Antibody Fv design against a YdbC family protein

The site on this YdbC family protein from Ileibacterium valens poses a mixed chemical problem. Aliphatic side chains lie among lysines on its strands, while a loop sets an aspartate next to an arginine, flanked by asparagines. A binder has to cover nonpolar surface while accommodating both charges and the polar groups it takes out of water.

Target sequence: MREFNYKVIKDLGVISESGDCVKKVCLISFNDRNPKIDIRSWKGDQMCKGILLSHEEAAVLRDILQSLEL

Starting Fv: VH: QVQLVQSGAEVKKPGSSVKVSCKASGGTLRKYVVGWVRQAPGQGLEWVGSVLPIYDVINYARKFQGRVTITADKSSNIAYMELTSLRFEDTAVYYCARRKLKDDDDDDDESSAGDTVWGQGTTVTVSS VL: QSALTQPPSASGSPGQSVTISCTGTYNDKGNLNHVSWYQQHAGKVPKLMIFEVSKRPSGVPDRFSGSKSGNTASLTVSGLQAEDEADYYCSSLIGNPVTRVFGGGTKLTVL

Predicted structure:
């Protein structure tokens, strides 16, 4: 059984805070693999729900979001 | 074929600085870890530091912190290593090397072999 | 200062097998990650011989093999030939995938 591990390589920024949960964008390496863009809720040090994006996926997401009038 | 071409040999005085360049031809550095490794005469390989240009992730060996700066252009076929306050023991051949990190979707096929490419080396001599 | 320990020298006669060890002393998981082995002839750039513990790049003879048990990796050179005389370095990740350290090197002499 392979153990799950992760390393936060870079904290890229806080999206929002609500109560004791913080939504962040981080650069994370899971199992010593190529770092990816992680968009996720955190409760202290605990990972909550999130999504992991490749560089290419993050670039597409950027373009999609830029097309909106936010 | 990707090649890494480094700047030419340098002779420097103690206390001065050197900046070594590493340019990729036939490929890019952007998505790769570019490591800097040196070798003093008669000695082994010593990691100096590395950069992952796409995310600006930079790490230095503890021995060099405060004296080394590693950079890369984000459009990037060129990485740089600058070492300051040069000492006689900094005399070495300095190599850049490009290494691909394994992606998650490579789990069943570990054939990303041979993606490590070395530059030709740059001799830095610190001499009075 | 190296987190990876190699014997400083090794030797063998033509046709024999020689094994070079590489032992990690990490405070982390205590396991070597993504072990590679490099061959360096005098005055030449290092050449990748083994990656990911036991895999050979195209063009590297199968008499070069790698393995790992616990916190010790091994490079075995079988059918030793005169051109195998070189320095051999192990290398591993430390703590994160963008950092890679080297062992102190082993000088292999073919007698």
């Amino acid at each position: 059984m392979r153990e799950f591990n992760y390393k936060v390589i870079k904290d890229l920024g806080v999206i929002s805070e609500s109560g004791d949960c913080v939504k962040k964008v981080c650069l994370i390496s899971f199992n010593d693999r190529n770092p990816k863009i992680d968009i996720r809720s955190w409760k202290g040090d605990q990972m909550c729900k999130g999504i992991l994006l490749s560089h290419e996926e993050a670039a597409v997401l950027r373009d999609i979001l830029q097309s909106l009038e936010l | 074929q990707v090649q890494l071409v480094q700047s030419g040999a340098e002779v420097k005085k103690p206390g001065s600085s050197v900046k070594v360049s590493c340019k990729a031809s036939g490929g890019t550095l952007r998505k790769y870890v570019v490591g800097w490794v040196r070798q003093a005469p008669g000695q082994g390989l010593e990691w100096v530091g590395s950069v992952l240009p796409i995310y600006d992730v930079i790490n230095y060996a503890r021995k060099f912190q405060g004296r080394v700066t590693i950079t890369a252009d984000k459009s990037s076929n060129i990485a740089y290593m600058e070492l300051t306050s040069l000492r006689f023991e900094d005399t070495a051949v300095y190599y850049c090397a490009r290494r691909k990190l394994k992606d998650d979707d490579d789990d069943d096929d570990e054939s990303s072999a041979g993606d490590t490419v070395w530059g030709q080396g740059t001799t830095v001599t610190v001499s009075s | 200062q190296s987190a990876l320990t190699q014997p400083p020298s090794a030797s063998g006669s033509p046709g024999q097998s020689v094994t070079i060890s590489c032992t990690g002393t990490y405070n982390d998981k205590g396991n070597l990650n993504h072990v590679s082995w490099y061959q360096q002839h005098a005055g030449k750039v290092p050449k990748l011989m083994i990656f990911e513990v036991s895999k050979r790049p195209s063009g590297v003879p199968d008499r070069f093999s790698g393995s790992k048990s616990g916190n010790t990796a091994s490079l075995t050179v079988s059918g030793l030939q005169a051109e195998d005389e070189a320095d051999y370095y192990c290398s591993s990740l430390i703590g994160n995938p963008v950092t890679r350290v080297f062992g102190g090197g082993t000088k292999l002499t073919v007698l």

Numbering is sequential along each chain and follows no antibody scheme. Each trial makes replacements in the template, meaning the best design so far. All structures and outcomes here are computed predictions that no experiment has verified.

Trial 1, heavy-chain L52→Y, gives a design predicted to bind better than the template. The leucine in CDR-H2 rests on target P35. Tyrosine keeps that contact and adds a hydrogen bond to target N34. A ring with a polar tip plausibly suits this pairing of proline and amide. The replacement is carried forward.

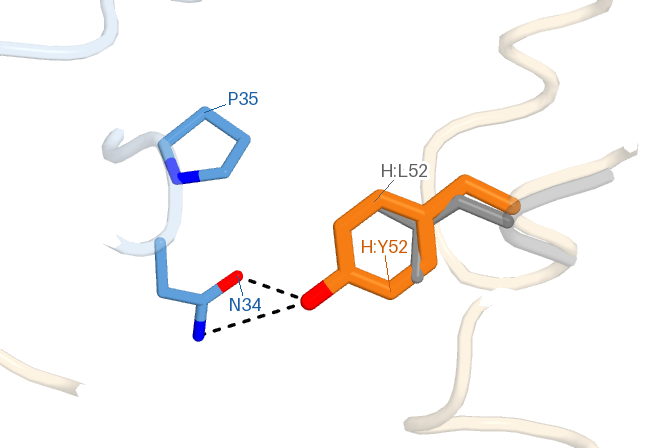
Heavy-chain L52→Y beside target N34 and P35, with the old side chain gray, the new one orange and target residues blue. Each close-up shows one of several predicted models, with close polar atoms joined by dashes; the discussion ignores those that don't recur across predictions.

In trial 2, with heavy-chain D104→E, the modeled complex stays about as strong as before. The aspartate in CDR-H3 forms a salt bridge with target K36, whereas the longer glutamate hydrogen-bonds through its backbone to target R33. The exchange appears roughly even, and the template is unchanged.

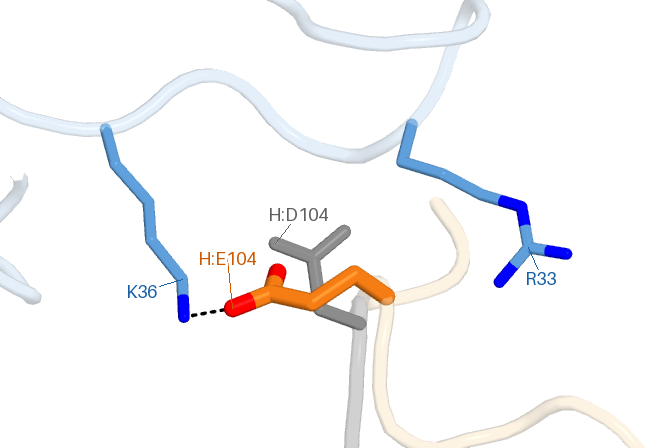
Heavy-chain D104→E with target R33 and K36.

For trial 3, the model suggests that heavy-chain Y55→G + light-chain H34→D + G95→A + P97→G loosens binding greatly. In the template, heavy-chain Y55 lies against target L27, I37 and H55, and light-chain P97 against target S29 and D32. Glycine removes those side chains, while light-chain D34 puts an acid where histidine meets target D32. Any of these could hurt, but the variant cannot be placed reliably, and it is dropped.

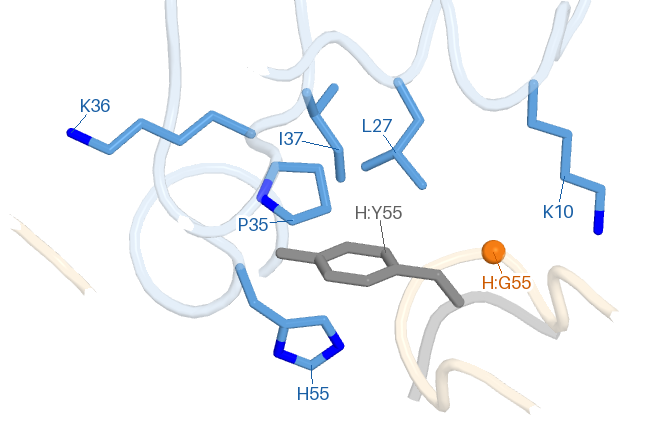
Heavy-chain Y55→G laid onto the template's pose, with target K10, L27, P35, K36, I37 and H55.

Trial 4, heavy-chain I54→E + L101→I + K102→L + light-chain G95→Y, is expected to bind more poorly than the template. Beforehand, heavy-chain I54, L101 and K102 touch target H55, N34 and R33 respectively, and light-chain G95 grazes target K7. Removing the lysine should ease repulsion with target R33, but added charge, branching or bulk elsewhere may cost more. The new contacts are uncertain, and the template stays.

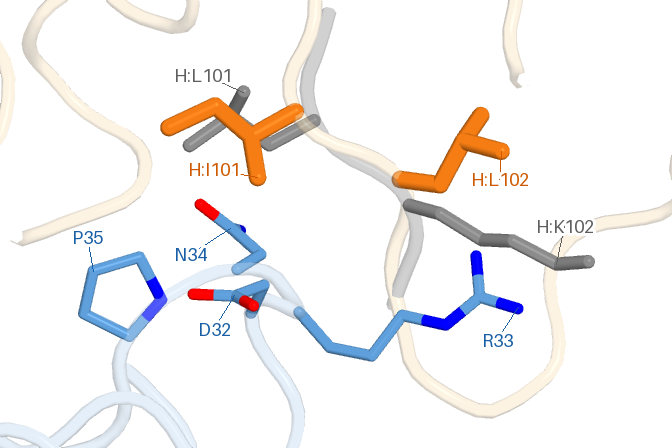
Heavy-chain L101→I + K102→L with target D32, R33, N34 and P35.

In trial 5, owing to heavy-chain K31→Y + Y52→W + Y55→H, the complex is predicted to weaken sharply. Heavy-chain position 31 loses the charge that pairs with target E56, position 52 changes shape beside target N34, and position 55 offers target L27 and I37 a smaller, more polar ring. No dependable structure emerges to help separate these effects, and none of the replacements is kept.

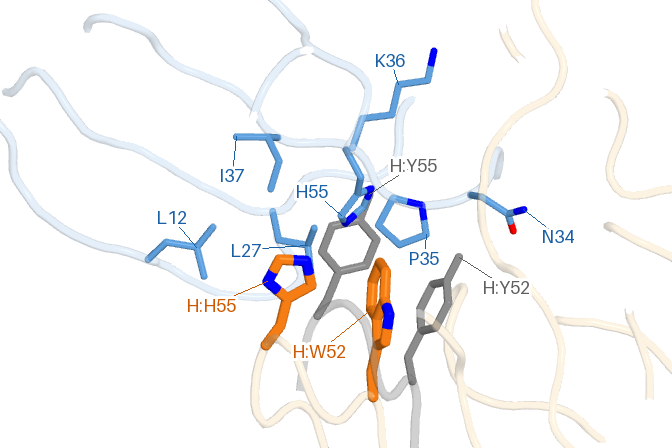
Heavy-chain Y52→W + Y55→H with target residues including L27, N34, P35, I37 and H55.

Modeling of trial 6 suggests that heavy-chain D56→L + L101→R + K102→R + D103→Y makes binding much looser. In the template, heavy-chain residues 101 to 103 hold target R33 and N34 through packing and hydrogen bonds, and the heavy-chain D56 backbone bonds to target K10. A more positive CDR-H3 may be repelled by target R33, though the variant's placement is too uncertain to tell. It is set aside.

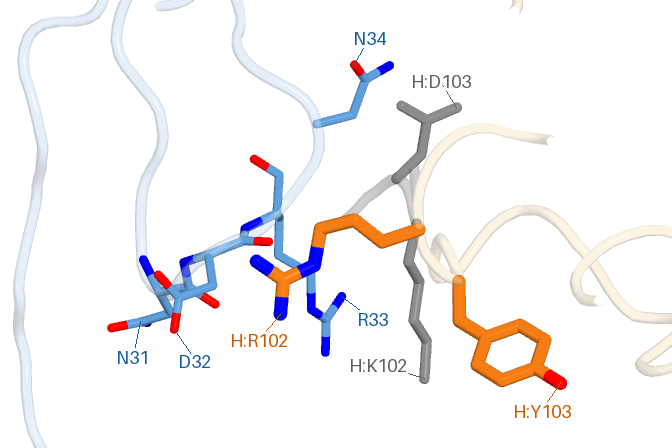
Heavy-chain K102→R + D103→Y laid onto the template's pose, with target N31, D32, R33 and N34.

Trial 7, heavy-chain I54→T + Y55→Q + D104→W + light-chain N33→Q, is computed to be a far poorer binder. Polar side chains replace the CDR-H2 pair that covers target L27, I37 and H55, and the acid facing target K36 is gone. Light-chain N33 only brushes target D32 beforehand. Lost nonpolar packing is a plausible cause, but there is no trustworthy pose to support it. The template stands.

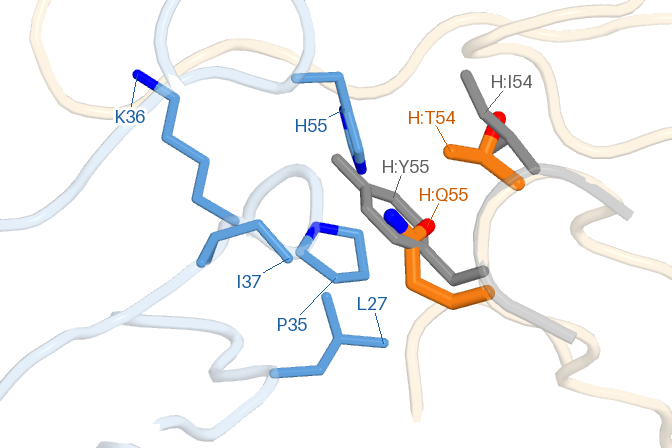
Heavy-chain I54→T + Y55→Q with target L27, P35, K36, I37 and H55.

In trial 8, owing to heavy-chain Y55→W + D104→K + light-chain L93→N + N96→G, the predicted complex strengthens greatly. Tryptophan keeps the tyrosine's backbone bond to target K10 and its packing against target L27, I37 and H55, and trades a hydrogen bond to the target P35 backbone for packing there. Heavy-chain K104 gives up the salt bridge with target K36, and heavy-chain D103 loses its backbone bond to target R33.

Light-chain N93 hydrogen-bonds to target D32, where leucine has no lasting contact. Light-chain G96 gives up packing on target I9, and light-chain H34 gains a bond to the target N31 backbone. The broader ring and new polar contacts may outweigh the losses, but no single replacement can be credited. All four enter the template.

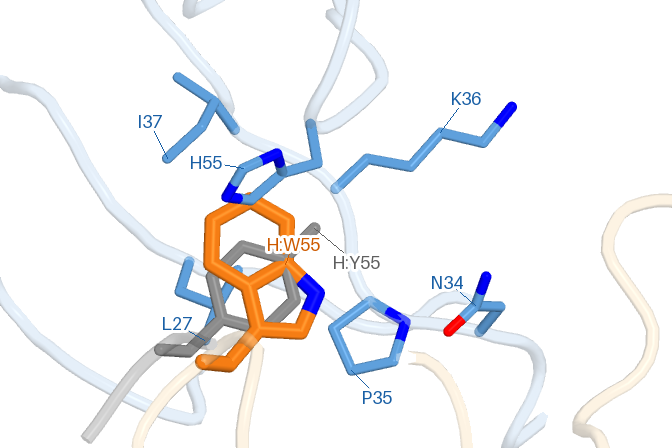
Heavy-chain Y55→W with target L27, N34, P35, K36, I37 and H55.

For trial 9, the model suggests that light-chain H34→L + G95→D + R100→Q tightens binding. Where glycine hardly reaches target K7, light-chain D95 lies against it and forms a salt bridge. Light-chain L34 rests on target D32, and the bond to the target N31 backbone passes from the histidine to light-chain N33. Light-chain position 100 has no stable contact either way. The charge pair is an attractive explanation, though it is not tested alone. All three are carried forward.

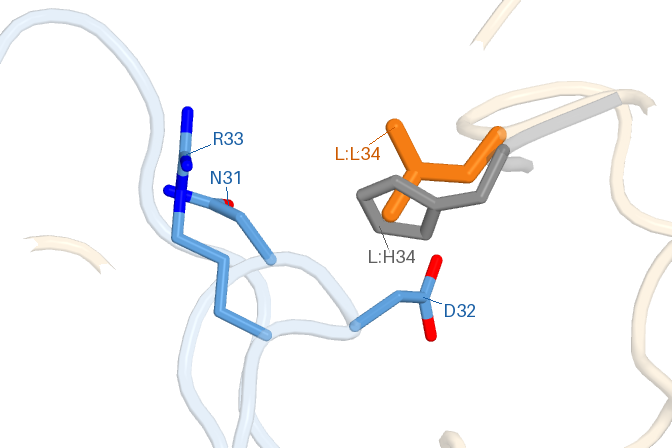
Light-chain H34→L with target N31, D32 and R33.

Trial 10, heavy-chain Y52→L + light-chain N33→D + D95→G, is predicted to bind far more poorly than the template. Leucine still touches target P35 but loses the bond to target N34, and glycine loses the salt bridge to target K7. Light-chain D33 drops the asparagine's bonds to target N31 and D32, perhaps because the acids repel. New packing of heavy-chain K104 on target F30 does not appear to compensate, and the variant is dropped.

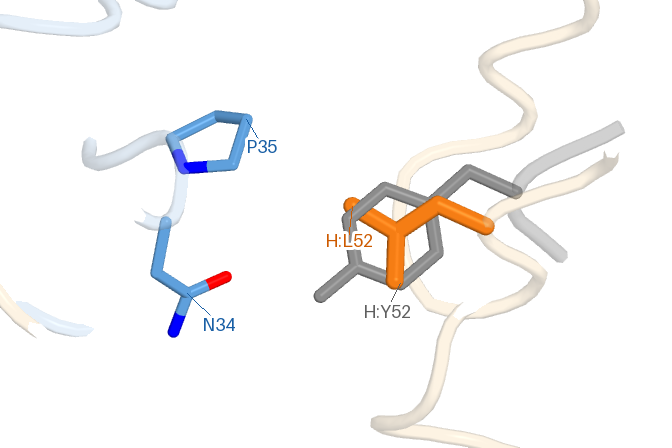
Heavy-chain Y52→L with target N34 and P35.

In trial 11, with heavy-chain Y52→N + D56→N + L101→S + light-chain L34→D, the modeled complex weakens severely. Small polar groups replace the ring and leucine that cover target P35 and N34, and an acid again replaces a neighbor of target D32. Heavy-chain D56 meets target K10 through its backbone, so its replacement may matter less. These are inferences, since the binding arrangement is unresolved. The template is retained.

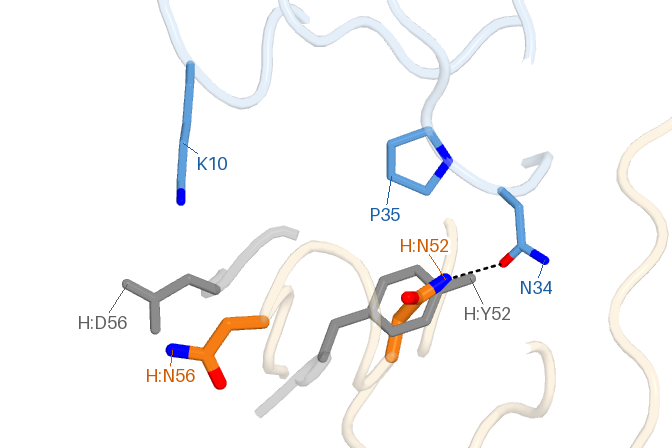
Heavy-chain Y52→N + D56→N with target K10, N34 and P35.

Modeling of trial 12 suggests that heavy-chain L101→R + D105→A + light-chain N33→T loosens binding greatly. Arginine loses the leucine's contact with target N34, and threonine loses the bonds to target N31 and D32. Heavy-chain position 105 stays uninvolved. The Fv shifts, breaking the hydrogen bonds from heavy-chain Y52, K102 and D103 to target N34. New contacts, including a salt bridge from light-chain E52 to target R33, seem a poor substitute for that network. Nothing is kept.

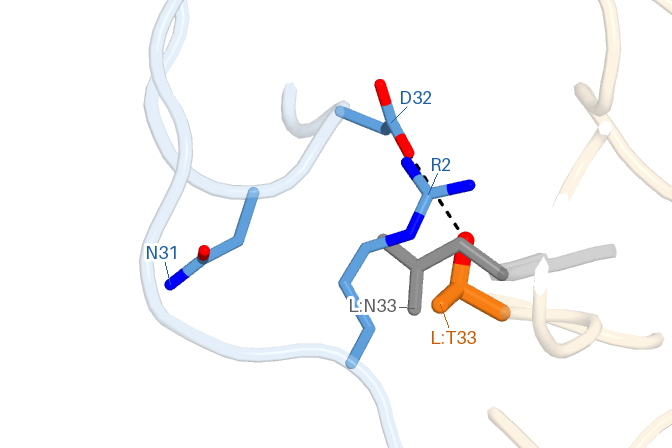
Light-chain N33→T with target R2, N31 and D32.

Trial 13, heavy-chain I58→T, is expected to give a poorer binder. Neither side chain contacts the target consistently. Heavy-chain V57 gains packing on target K10, while light-chain N33 loses its bond to the target N31 backbone. The contacts do not clearly explain the result, although isoleucine may help support CDR-H2. It stays in the template.

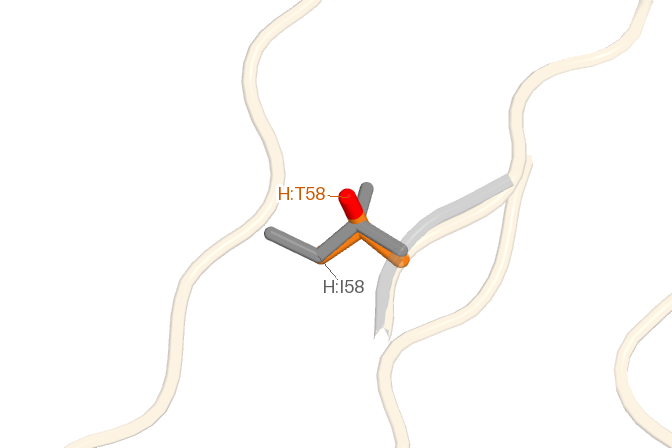
Heavy-chain I58→T, with no target residue near enough to draw.

In trial 14, with heavy-chain D106→N, the complex is predicted to hold about as well as before. Neither the acid nor the amide engages the target, so this charge seems to matter little. The template is unchanged.

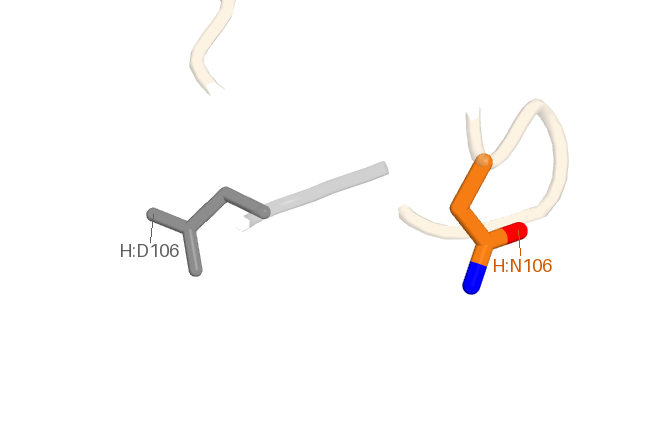
Heavy-chain D106→N, with the old binder laid onto the new pose and no target residue near enough to draw.

For trial 15, the model suggests that heavy-chain W55→F + K104→D + light-chain G30→V loosens binding. Phenylalanine keeps target K10, L27 and H55 and touches target P35, but no longer reaches target I37. Heavy-chain D104 gains a salt bridge to target R33. Light-chain position 30 has no regular contact before or after, yet nearby light-chain N33 loses its bonds to target N31 and D32. The smaller ring or a disturbed CDR-L1 could be responsible, and the template stays.

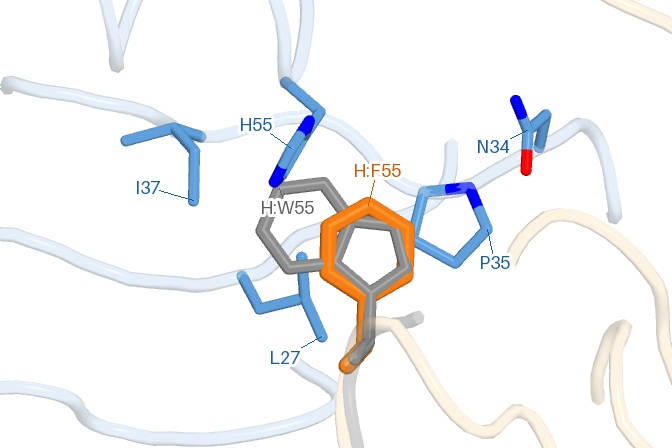
Heavy-chain W55→F with target L27, N34, P35, I37 and H55.

Trial 16, heavy-chain R30→S, is computed to bind on par with the template. Arginine only skims target H55, and serine makes no lasting contact, which fits a peripheral position. Light-chain L34 also leaves target D32 at no evident cost. The replacement is not adopted.

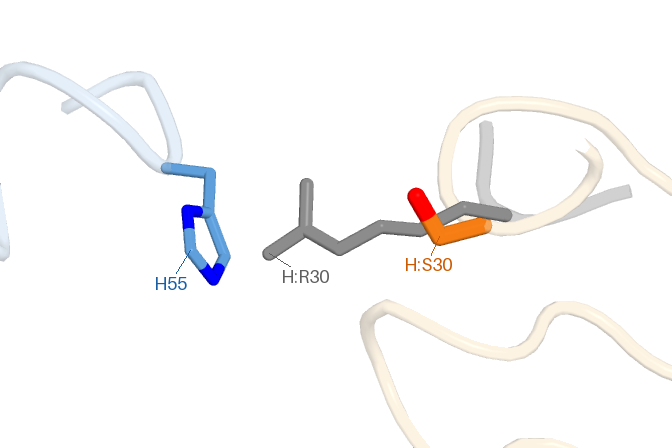
Heavy-chain R30→S with target H55.

The best design overall is the template from trial 9, predicted to bind far better than the starting Fv. It carries heavy-chain L52→Y + Y55→W + D104→K and light-chain H34→L + L93→N + G95→D + N96→G + R100→Q.

Final Fv: VH: QVQLVQSGAEVKKPGSSVKVSCKASGGTLRKYVVGWVRQAPGQGLEWVGSVYPIWDVINYARKFQGRVTITADKSSNIAYMELTSLRFEDTAVYYCARRKLKDKDDDDDESSAGDTVWGQGTTVTVSS VL: QSALTQPPSASGSPGQSVTISCTGTYNDKGNLNLVSWYQQHAGKVPKLMIFEVSKRPSGVPDRFSGSKSGNTASLTVSGLQAEDEADYYCSSNIDGPVTQVFGGGTKLTVL

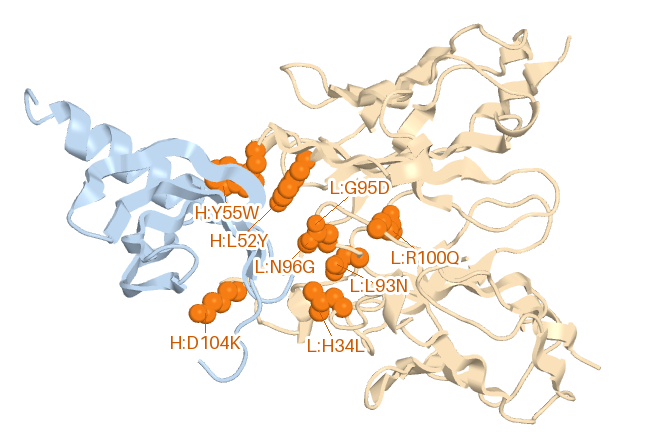
The whole final complex, with the target pale blue, the binder pale orange and side chains that differ from the start as orange spheres.

The predictions favor aromatic cover from CDR-H2: tyrosine at heavy-chain 52 for target N34 and P35, and a large ring at heavy-chain 55, tryptophan in the best design, over target L27, I37 and H55. They also favor a close hold on the target loop, with heavy-chain L101, D103 and the K102 backbone at target N34, and the neutral light-chain N31, N33, L34 and P97 around target D32. Complementary charges complete the interface, light-chain D95 with target K7 and heavy-chain K31 with target E56. Of the adopted replacements, only heavy-chain L52→Y is tested alone.

The predictions disfavor designs with small or more polar residues at heavy-chain 55, arginine at heavy-chain 101, or acids at light-chain 33 and 34, although this evidence comes from combined replacements. They also favor keeping heavy-chain I58 over threonine, despite its lack of a steady contact. Heavy-chain 30 and 106 tolerate the replacements tried, and a salt bridge from heavy-chain 104 appears dispensable.